# Tuning an antibody against a DUF1851 protein, substitution by substitution

The starting design was an antibody Fv set against a DUF1851 domain-containing protein from Duganella. Every structure and binding outcome described here was computed, and none was measured.

Target: MPLIIEISRAWGWAGIHPEEVVAENDFGNLLVRATDGRYWRITPEEGMCEVVADDKASFEVLLRDQEFLHDWYMCELVEVARKHLGELTPPRKYCLKVPGYLGGAYDMPNLASAPIHEIIGMAGDLARQTYEPPSAPLLCDC

Starting design: VH: QVKLVQSGAEVKKPGASVKVSCKASGYNIEYSAAAWVRQAPGQGLEWIGEINHIEDEINYAQKFQGRATMTADTSTSTVYMELSSLRSEDTAVYYCARLWVVVGMMDVWGQGTTVTVSS VL: DIQMTQSPSSLSASVGDRVTITCQASQDISNYLNWYQQKPGKAPKLLIYYASYLLSGVPSRFSGSGSGTDYTFTISSLQPEDIATYYCQQADSLPLTFGGGTKVEIK

Modelled complex:
Amino acid sequence: MPLIIEISRAWGWAGIHPEEVVAENDFGNLLVRATDGRYWRITPEEGMCEVVADDKASFEVLLRDQEFLHDWYMCELVEVARKHLGELTPPRKYCLKVPGYLGGAYDMPNLASAPIHEIIGMAGDLARQTYEPPSAPLLCDC
Amino acid sequence: QVKLVQSGAEVKKPGASVKVSCKASGYNIEYSAAAWVRQAPGQGLEWIGEINHIEDEINYAQKFQGRATMTADTSTSTVYMELSSLRSEDTAVYYCARLWVVVGMMDVWGQGTTVTVSS
Amino acid sequence: DIQMTQSPSSLSASVGDRVTITCQASQDISNYLNWYQQKPGKAPKLLIYYASYLLSGVPSRFSGSGSGTDYTFTISSLQPEDIATYYCQQADSLPLTFGGGTKVEIK
Repeated sequence: MPLIIEISRAWGWAGIHPEEVVAENDFGNLLVRATDGRYWRITPEEGMCEVVADDKASFEVLLRDQEFLHDWYMCELVEVARKHLGELTPPRKYCLKVPGYLGGAYDMPNLASAPIHEIIGMAGDLARQTYEPPSAPLLCDC
Repeated sequence: QVKLVQSGAEVKKPGASVKVSCKASGYNIEYSAAAWVRQAPGQGLEWIGEINHIEDEINYAQKFQGRATMTADTSTSTVYMELSSLRSEDTAVYYCARLWVVVGMMDVWGQGTTVTVSS
Repeated sequence: DIQMTQSPSSLSASVGDRVTITCQASQDISNYLNWYQQKPGKAPKLLIYYASYLLSGVPSRFSGSGSGTDYTFTISSLQPEDIATYYCQQADSLPLTFGGGTKVEIK
């Protein structure tokens, strides 16, 4: 089941044109190479889809950055999830029931697991709802 | 834009079967669940069951077990619910909805299909 | 099965009134509680999920609260377009079950 199709559907509003998923963490975050050669991170629990490297060389530097890797692996939260929810079985990942940007806690009881396609799909659709601007600006020349 | 469009109204005799279709657009039906809910005239909402393509799970309310059959065709982005051995009590509007299983919410609904079982 | 007891079954209120609807589950449902609005002749529309979280585009006059077995849906200032029947739905366990509905009318 090609994850890039669901990424394009659920997160394309953020400007990503996915070509290849190059990494996944246990919390359903994705590192994605886009068709323009840029590298993106999808952070479902924060509703974020952003460029993290402009090319492969910059991406390889990022993968050696200890501060980035600490943030990427999310070891402390993953350990809490594993202890209370058990080990993951592919294609499942840990997730938040309510995203952090909507006030969801990074702890039990807000932790869950789900298939990665649902995590990416649901998180993208929810994040789009909070991002999409009104069709008629309040102070427009209309 | 995520949308569910259902097949048209049906009139059936007792003992017959009905198969309602629900065509999805704007999302991939294989990456979430689909729920079926019905509403008899003047009554509340009643969950019939759900089909989860990712997990290969189909769950029916006990009341419908053995009479309801849910299927999906990913090539046409369509889910189906068939109800057999119809009775007058099965007269209702039948809805499909997209279901996010992790929180159990039905965030997008079809327009409904009226099924009338005339005795 | 988890039984959802929704109260009241109907109410009539004036524009601008605060409206409160309650749902009680037969067992702890751990905030797996959703609220739907259904206008006559239309499909239900999801307003609130996981007890208290509004979907985007839902007016801020709608709110949800509660925990355990007891949940509340509130319209802070009733508007004419809020005439509808409101349903709670638990998602803690299968079968998914709905409250009996609350019909809201303008006086």

Numbering is sequential along each chain. Heavy-chain CDR-H3 lay against the target helix bearing E118, G121, M122 and D125. CDR-H1 met target M1, E6, R9 and H117, while CDR-H2 reached R92 and P115. The light chain covered the target loop at K97 and V98 and touched Q129.

Each design was built on the best so far, called the reference, and compared with it.

## 1. Heavy-chain V to M at position 102

This CDR-H3 valine packed against target A114, E118 and M122, and its backbone hydrogen-bonded to E118. The score was essentially unchanged, so valine stayed. Methionine kept the hydrogen bond and reached target C95 and A112 but stopped packing on E118, perhaps an even trade.

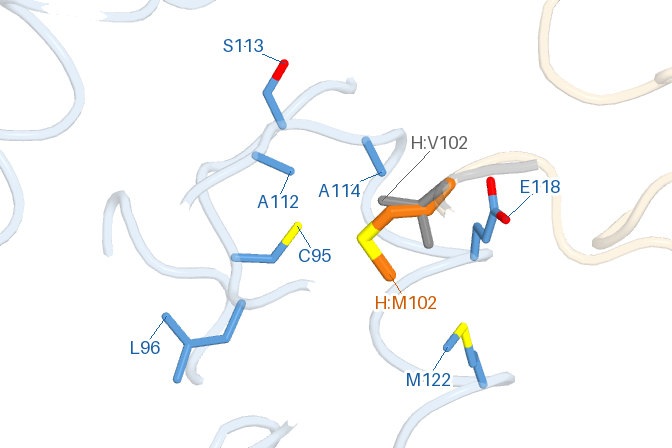
Heavy-chain V102M near target C95, A112, A114, E118 and M122, with the old side chain gray, the new one orange and target residues blue. Each close-up shows one of several predicted models, with close polar atoms joined by dashes; the text goes by what most predictions agree on, which may be fewer bonds.

## 2. Heavy-chain Y to V at position 31

In CDR-H1, Y31 rested on target M1, E6 and H117. The design was superior by the score and became the reference. Valine still touched E6 and H117, while heavy-chain N28 picked up the contact with M1. The smaller side chain may have let the loop settle more comfortably.

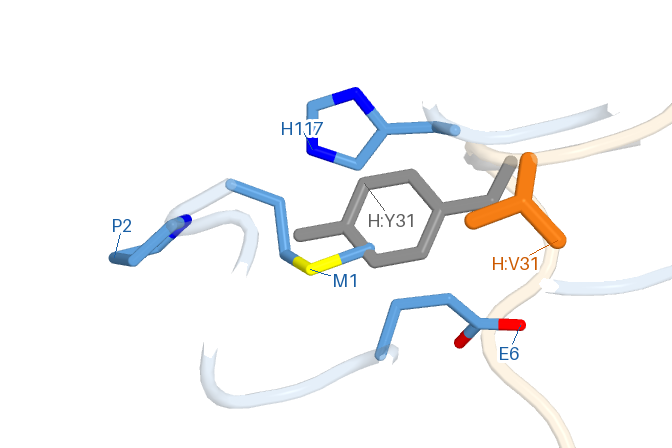
Heavy-chain Y31V with target M1, P2, E6 and H117.

## 3. Heavy-chain W to H at position 100

The CDR-H3 tryptophan lay across target E118, G121 and M122. By the score, histidine was far inferior and was discarded. The design could not be placed reliably on the target. Glycine leaves an open patch on a helix, which a broad indole probably covers better than a smaller, more polar ring.

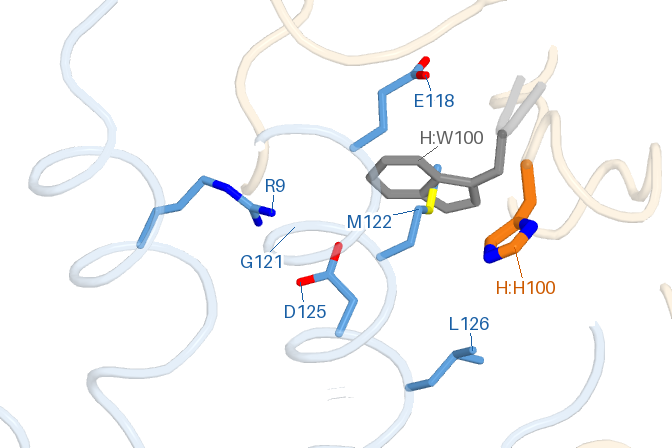
Heavy-chain W100H with target E118, G121, M122 and nearby residues.

## 4. Heavy-chain Y to Q at position 27

Y27 in CDR-H1 packed against target R9. Glutamine proved inferior by the score, and the reference stood. It still touched R9 and added a hydrogen bond to target E6, while heavy-chain E30 and V31 reached M1. However, heavy-chain N28 lost its hydrogen bond to E6, and V102 lost its bond to E118 and its contact with A114. The rearrangement apparently cost more than it gained.

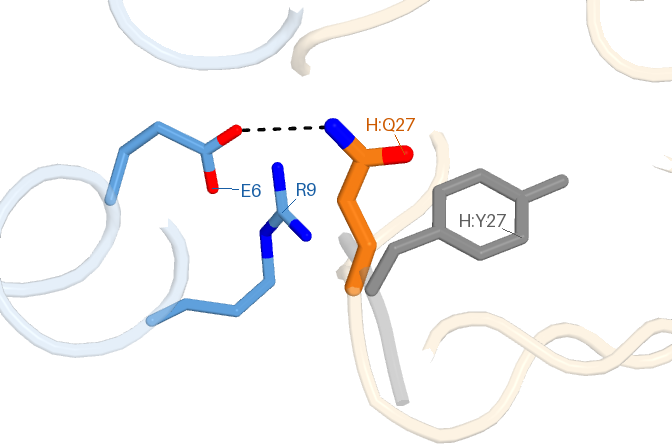
Heavy-chain Y27Q with target E6 and R9.

## 5. Heavy-chain Y to R at position 27

Arginine replaced the same tyrosine beside target R9. The result, far inferior by the score, was dropped. R27 only grazed R9, plausibly because like charges repel. Its neighbours found new contacts, but heavy-chain N28 lost target M1 and its hydrogen bond to E6, and V31 also left E6.

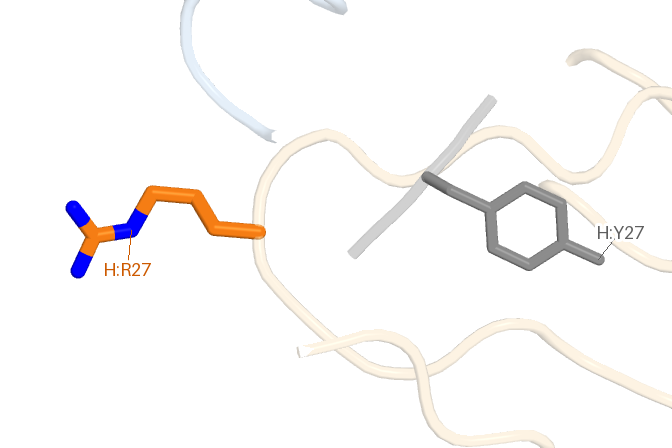
Heavy-chain Y27R, with the old binder laid onto the new pose and no target residue near enough to draw.

## 6. Light-chain Y to M at position 49 and Y to N at position 50

Framework Y49 touched target V98, and Y50 in CDR-L2 touched K97 and V98. Superior by the score, this design became the reference. N50 kept V98, M49 only brushed K97 and V98, and heavy-chain V103 lost target M122. Reduced contact does not explain the gain, though two tyrosines may have crowded this loop. Neither substitution can be credited alone.

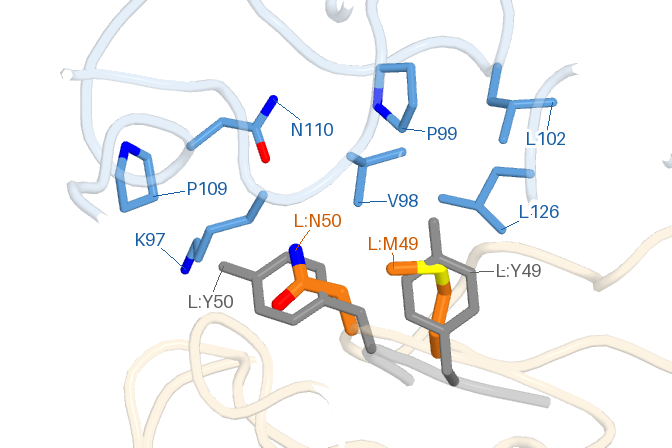
Light-chain Y49M and Y50N around target K97, V98 and neighbouring residues.

## 7. Light-chain N to H at position 50

The new asparagine packed against target V98. Histidine left the score about level, so N50 remained. The ring made the same contact, suggesting that either modest polar side chain fits here.

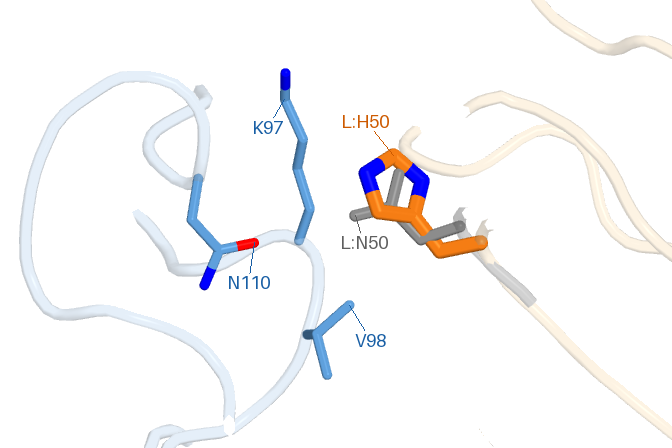
Light-chain N50H with target K97, V98 and N110.

## 8. Heavy-chain Y to K at position 27 and light-chain Y to W at position 53

Heavy-chain Y27 touched target R9, while light-chain Y53 in CDR-L2 covered V98, L102 and G103. The pair was far inferior by the score and was rejected. The antibody shifted, leaving K27 without a stable contact and W53 touching only L102. Heavy-chain G26 and N28 lost their hydrogen bonds, and D107 approached the like-charged target D125. Lysine near R9 is a plausible culprit, but tryptophan may have contributed.

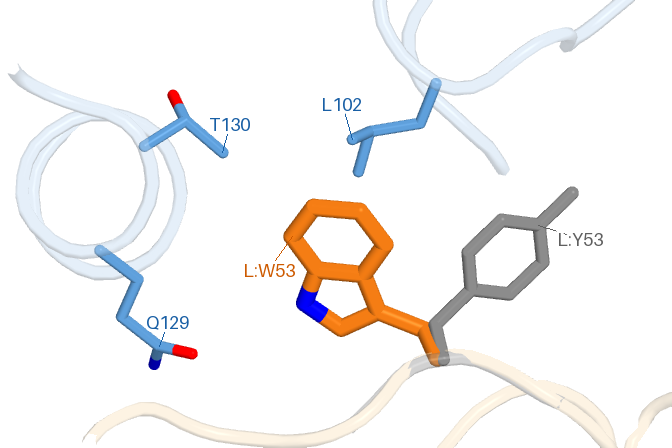
Light-chain Y53W with target L102, Q129 and T130, the old binder laid onto the new pose.

## 9. Heavy-chain G to R at position 26 and light-chain Y to N at position 53

The backbone of heavy-chain G26 hydrogen-bonded to target R9, and light-chain Y53 spanned V98, L102 and G103. The score rated this design far inferior, leaving the reference in place. R26 hardly met R9, and N53 retained only V98. Heavy-chain Y27 lost R9, and N28 lost its bond to E6. Replacing flexible glycine with a positive residue may have displaced CDR-H1, although both sites lost contacts.

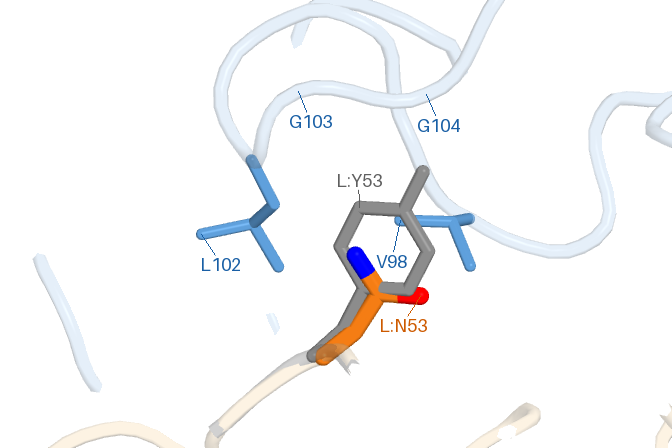
Light-chain Y53N with target V98, L102, G103 and G104.

## 10. Heavy-chain M to Y at position 105 and light-chain Y to L at position 53

Heavy-chain M105 in CDR-H3 packed against target M122, and light-chain Y53 against the V98 loop. Together the substitutions were inferior by the score and were not kept. Y105 only skimmed M122 and L126, while L53 held V98 and L102 but lost G103. Heavy-chain V103 regained M122, and N28 lost its bond to E6. A rigid ring may fit less well than methionine, but its effect was not isolated.

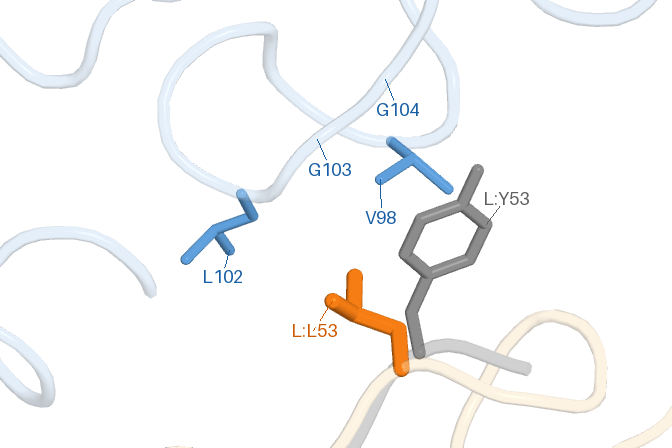
Light-chain Y53L with target V98, L102, G103 and G104.

## 11. Heavy-chain Y to M at position 27 and I to L at position 54

Y27 rested on target R9, and I54 in CDR-H2 on P115 and E118. The score scarcely moved, and neither substitution was adopted. L54 kept both contacts, M27 made only glancing contact with R9, and heavy-chain Q1 gained a hydrogen bond to target R128. The CDR-H1 hydrogen bonds survived, so a hydrophobic residue at 27 may matter more for loop shape than for touching R9.

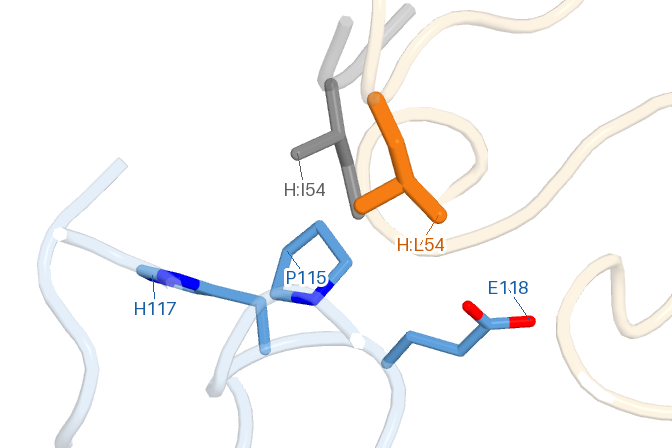
Heavy-chain I54L with target P115, H117 and E118.

## 12. Light-chain Y to H at position 53 and D to Y at position 92

Y53 touched target V98, L102 and G103, whereas D92 in CDR-L3 had no consistent partner. This design roughly tied the reference, which was retained. H53 kept V98 and L102, Y92 also found no partner, and light-chain S56 lost its hydrogen bond to the backbone of target Q129. Those small losses appeared tolerable.

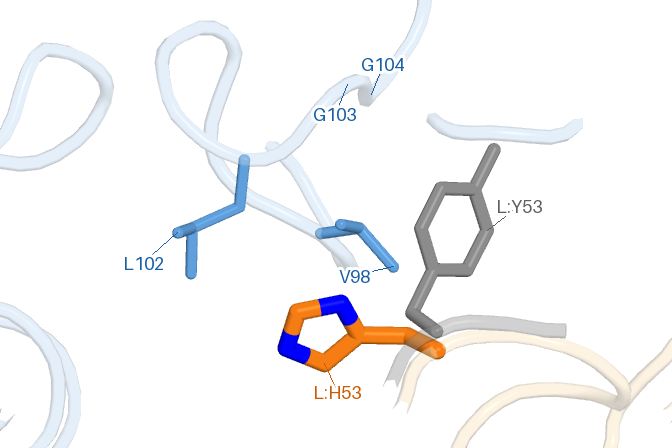
Light-chain Y53H with target V98, L102, G103 and G104.

## 13. Heavy-chain V to L at position 101

V101 in CDR-H3 hydrogen-bonded to target E118 through its backbone. Leucine came out inferior by the score, so valine stayed. The bond persisted, leaving the contacts no explanation to offer. Valine's branching close to the backbone may help shape the loop.

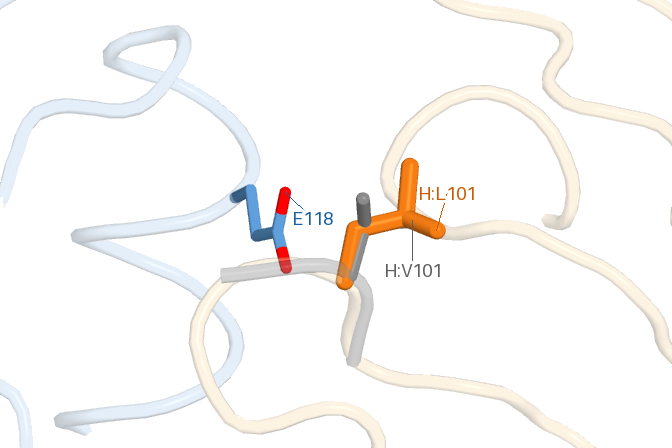
Heavy-chain V101L with target E118.

## 14. Light-chain S to L at position 56

This CDR-L2 serine packed against target Q129 and hydrogen-bonded to its backbone. The score was much the same, and the reference held. Leucine kept the packing without the bond, which therefore probably contributed little.

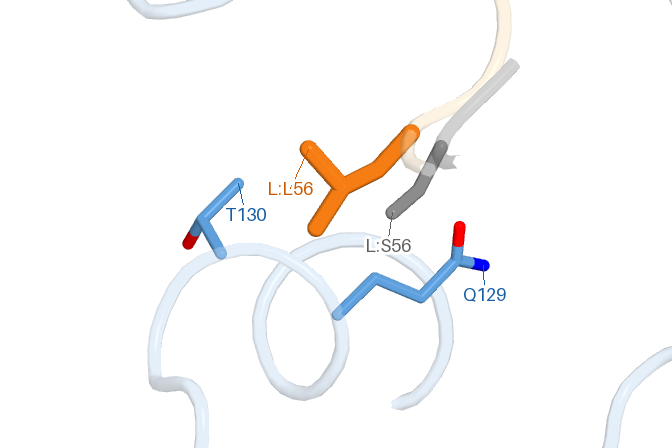
Light-chain S56L with target Q129 and T130.

## 15. Heavy-chain G to R at position 26 and Y to T at position 27

Both original residues engaged target R9, G26 by a backbone hydrogen bond and Y27 by packing. Far inferior by the score, the design was set aside. Neither replacement held a lasting contact, and heavy-chain N28 lost its bond to target E6. Charge repulsion and altered loop shape could both have contributed.

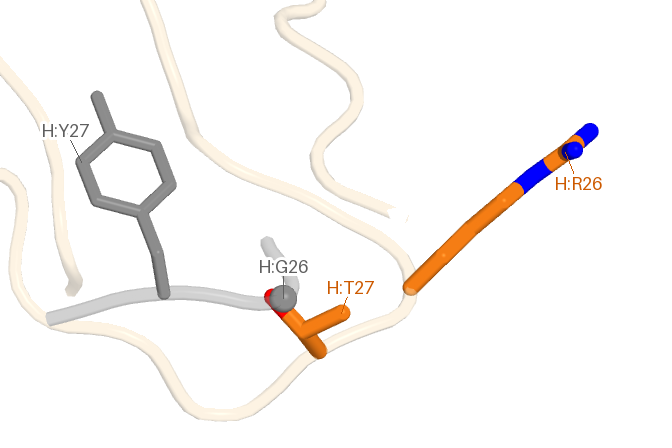
Heavy-chain G26R and Y27T, with the old binder laid onto the new pose and no target residue close enough to show.

## 16. Heavy-chain V to P at position 101

Proline replaced the valine whose backbone bonded to target E118. It was inferior by the score and was not carried forward. P101 packed against E118 but, lacking a backbone NH, could not donate the hydrogen bond. Heavy-chain N28 also lost its bond to target E6. As with leucine, a change in loop shape may have been involved.

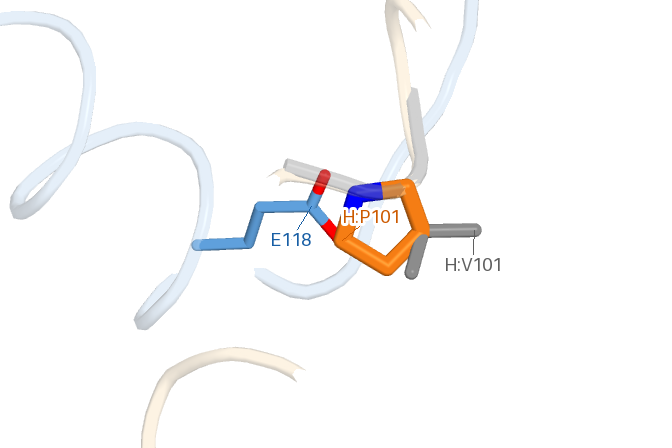
Heavy-chain V101P with target E118.

## What this target wants

The best design was design 6, carrying heavy-chain Y31V and light-chain Y49M and Y50N. It was far superior to the start by the score, with a confidently predicted interface.

Final design: VH: QVKLVQSGAEVKKPGASVKVSCKASGYNIEVSAAAWVRQAPGQGLEWIGEINHIEDEINYAQKFQGRATMTADTSTSTVYMELSSLRSEDTAVYYCARLWVVVGMMDVWGQGTTVTVSS VL: DIQMTQSPSSLSASVGDRVTITCQASQDISNYLNWYQQKPGKAPKLLIMNASYLLSGVPSRFSGSGSGTDYTFTISSLQPEDIATYYCQQADSLPLTFGGGTKVEIK

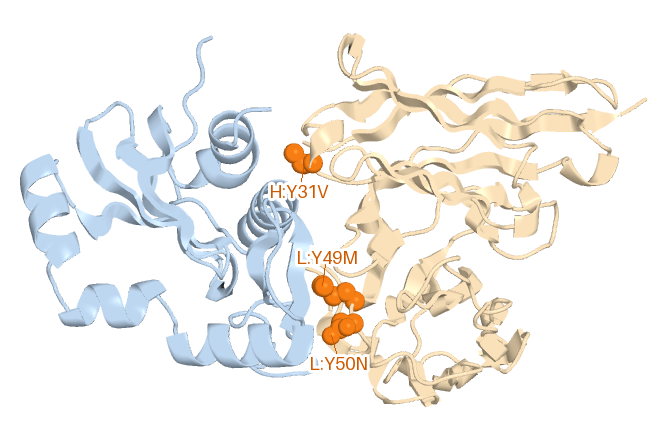
The final complex, with the target pale blue, the binder pale orange and side chains that differ from the start as orange spheres.

The predictions favor a hydrophobic CDR-H3 on the target's E118 to M122 helix: a broad aromatic at heavy-chain 100, valine at 101, valine or methionine at 102, and backbone hydrogen bonds to E118. Heavy-chain M105 on target M122 and the salt bridges from heavy-chain E55 to target R92 and heavy-chain R98 to target D125 remained, though none was tested alone.

In heavy-chain CDR-H1, they favor glycine at 26, tyrosine or possibly methionine at 27, and compact valine at 31. The hydrogen bond from N28 to target E6 disappeared in most inferior designs and looks worth protecting. On the light chain, they favor the smaller pairing of M49 with N50 or H50 against target V98, with tyrosine or possibly histidine at 53. Position 56 appeared permissive.

For predicted binding, avoid positive charge at heavy-chain 26 or 27 near target R9, polar replacements at 27, histidine at 100, and leucine or proline at 101.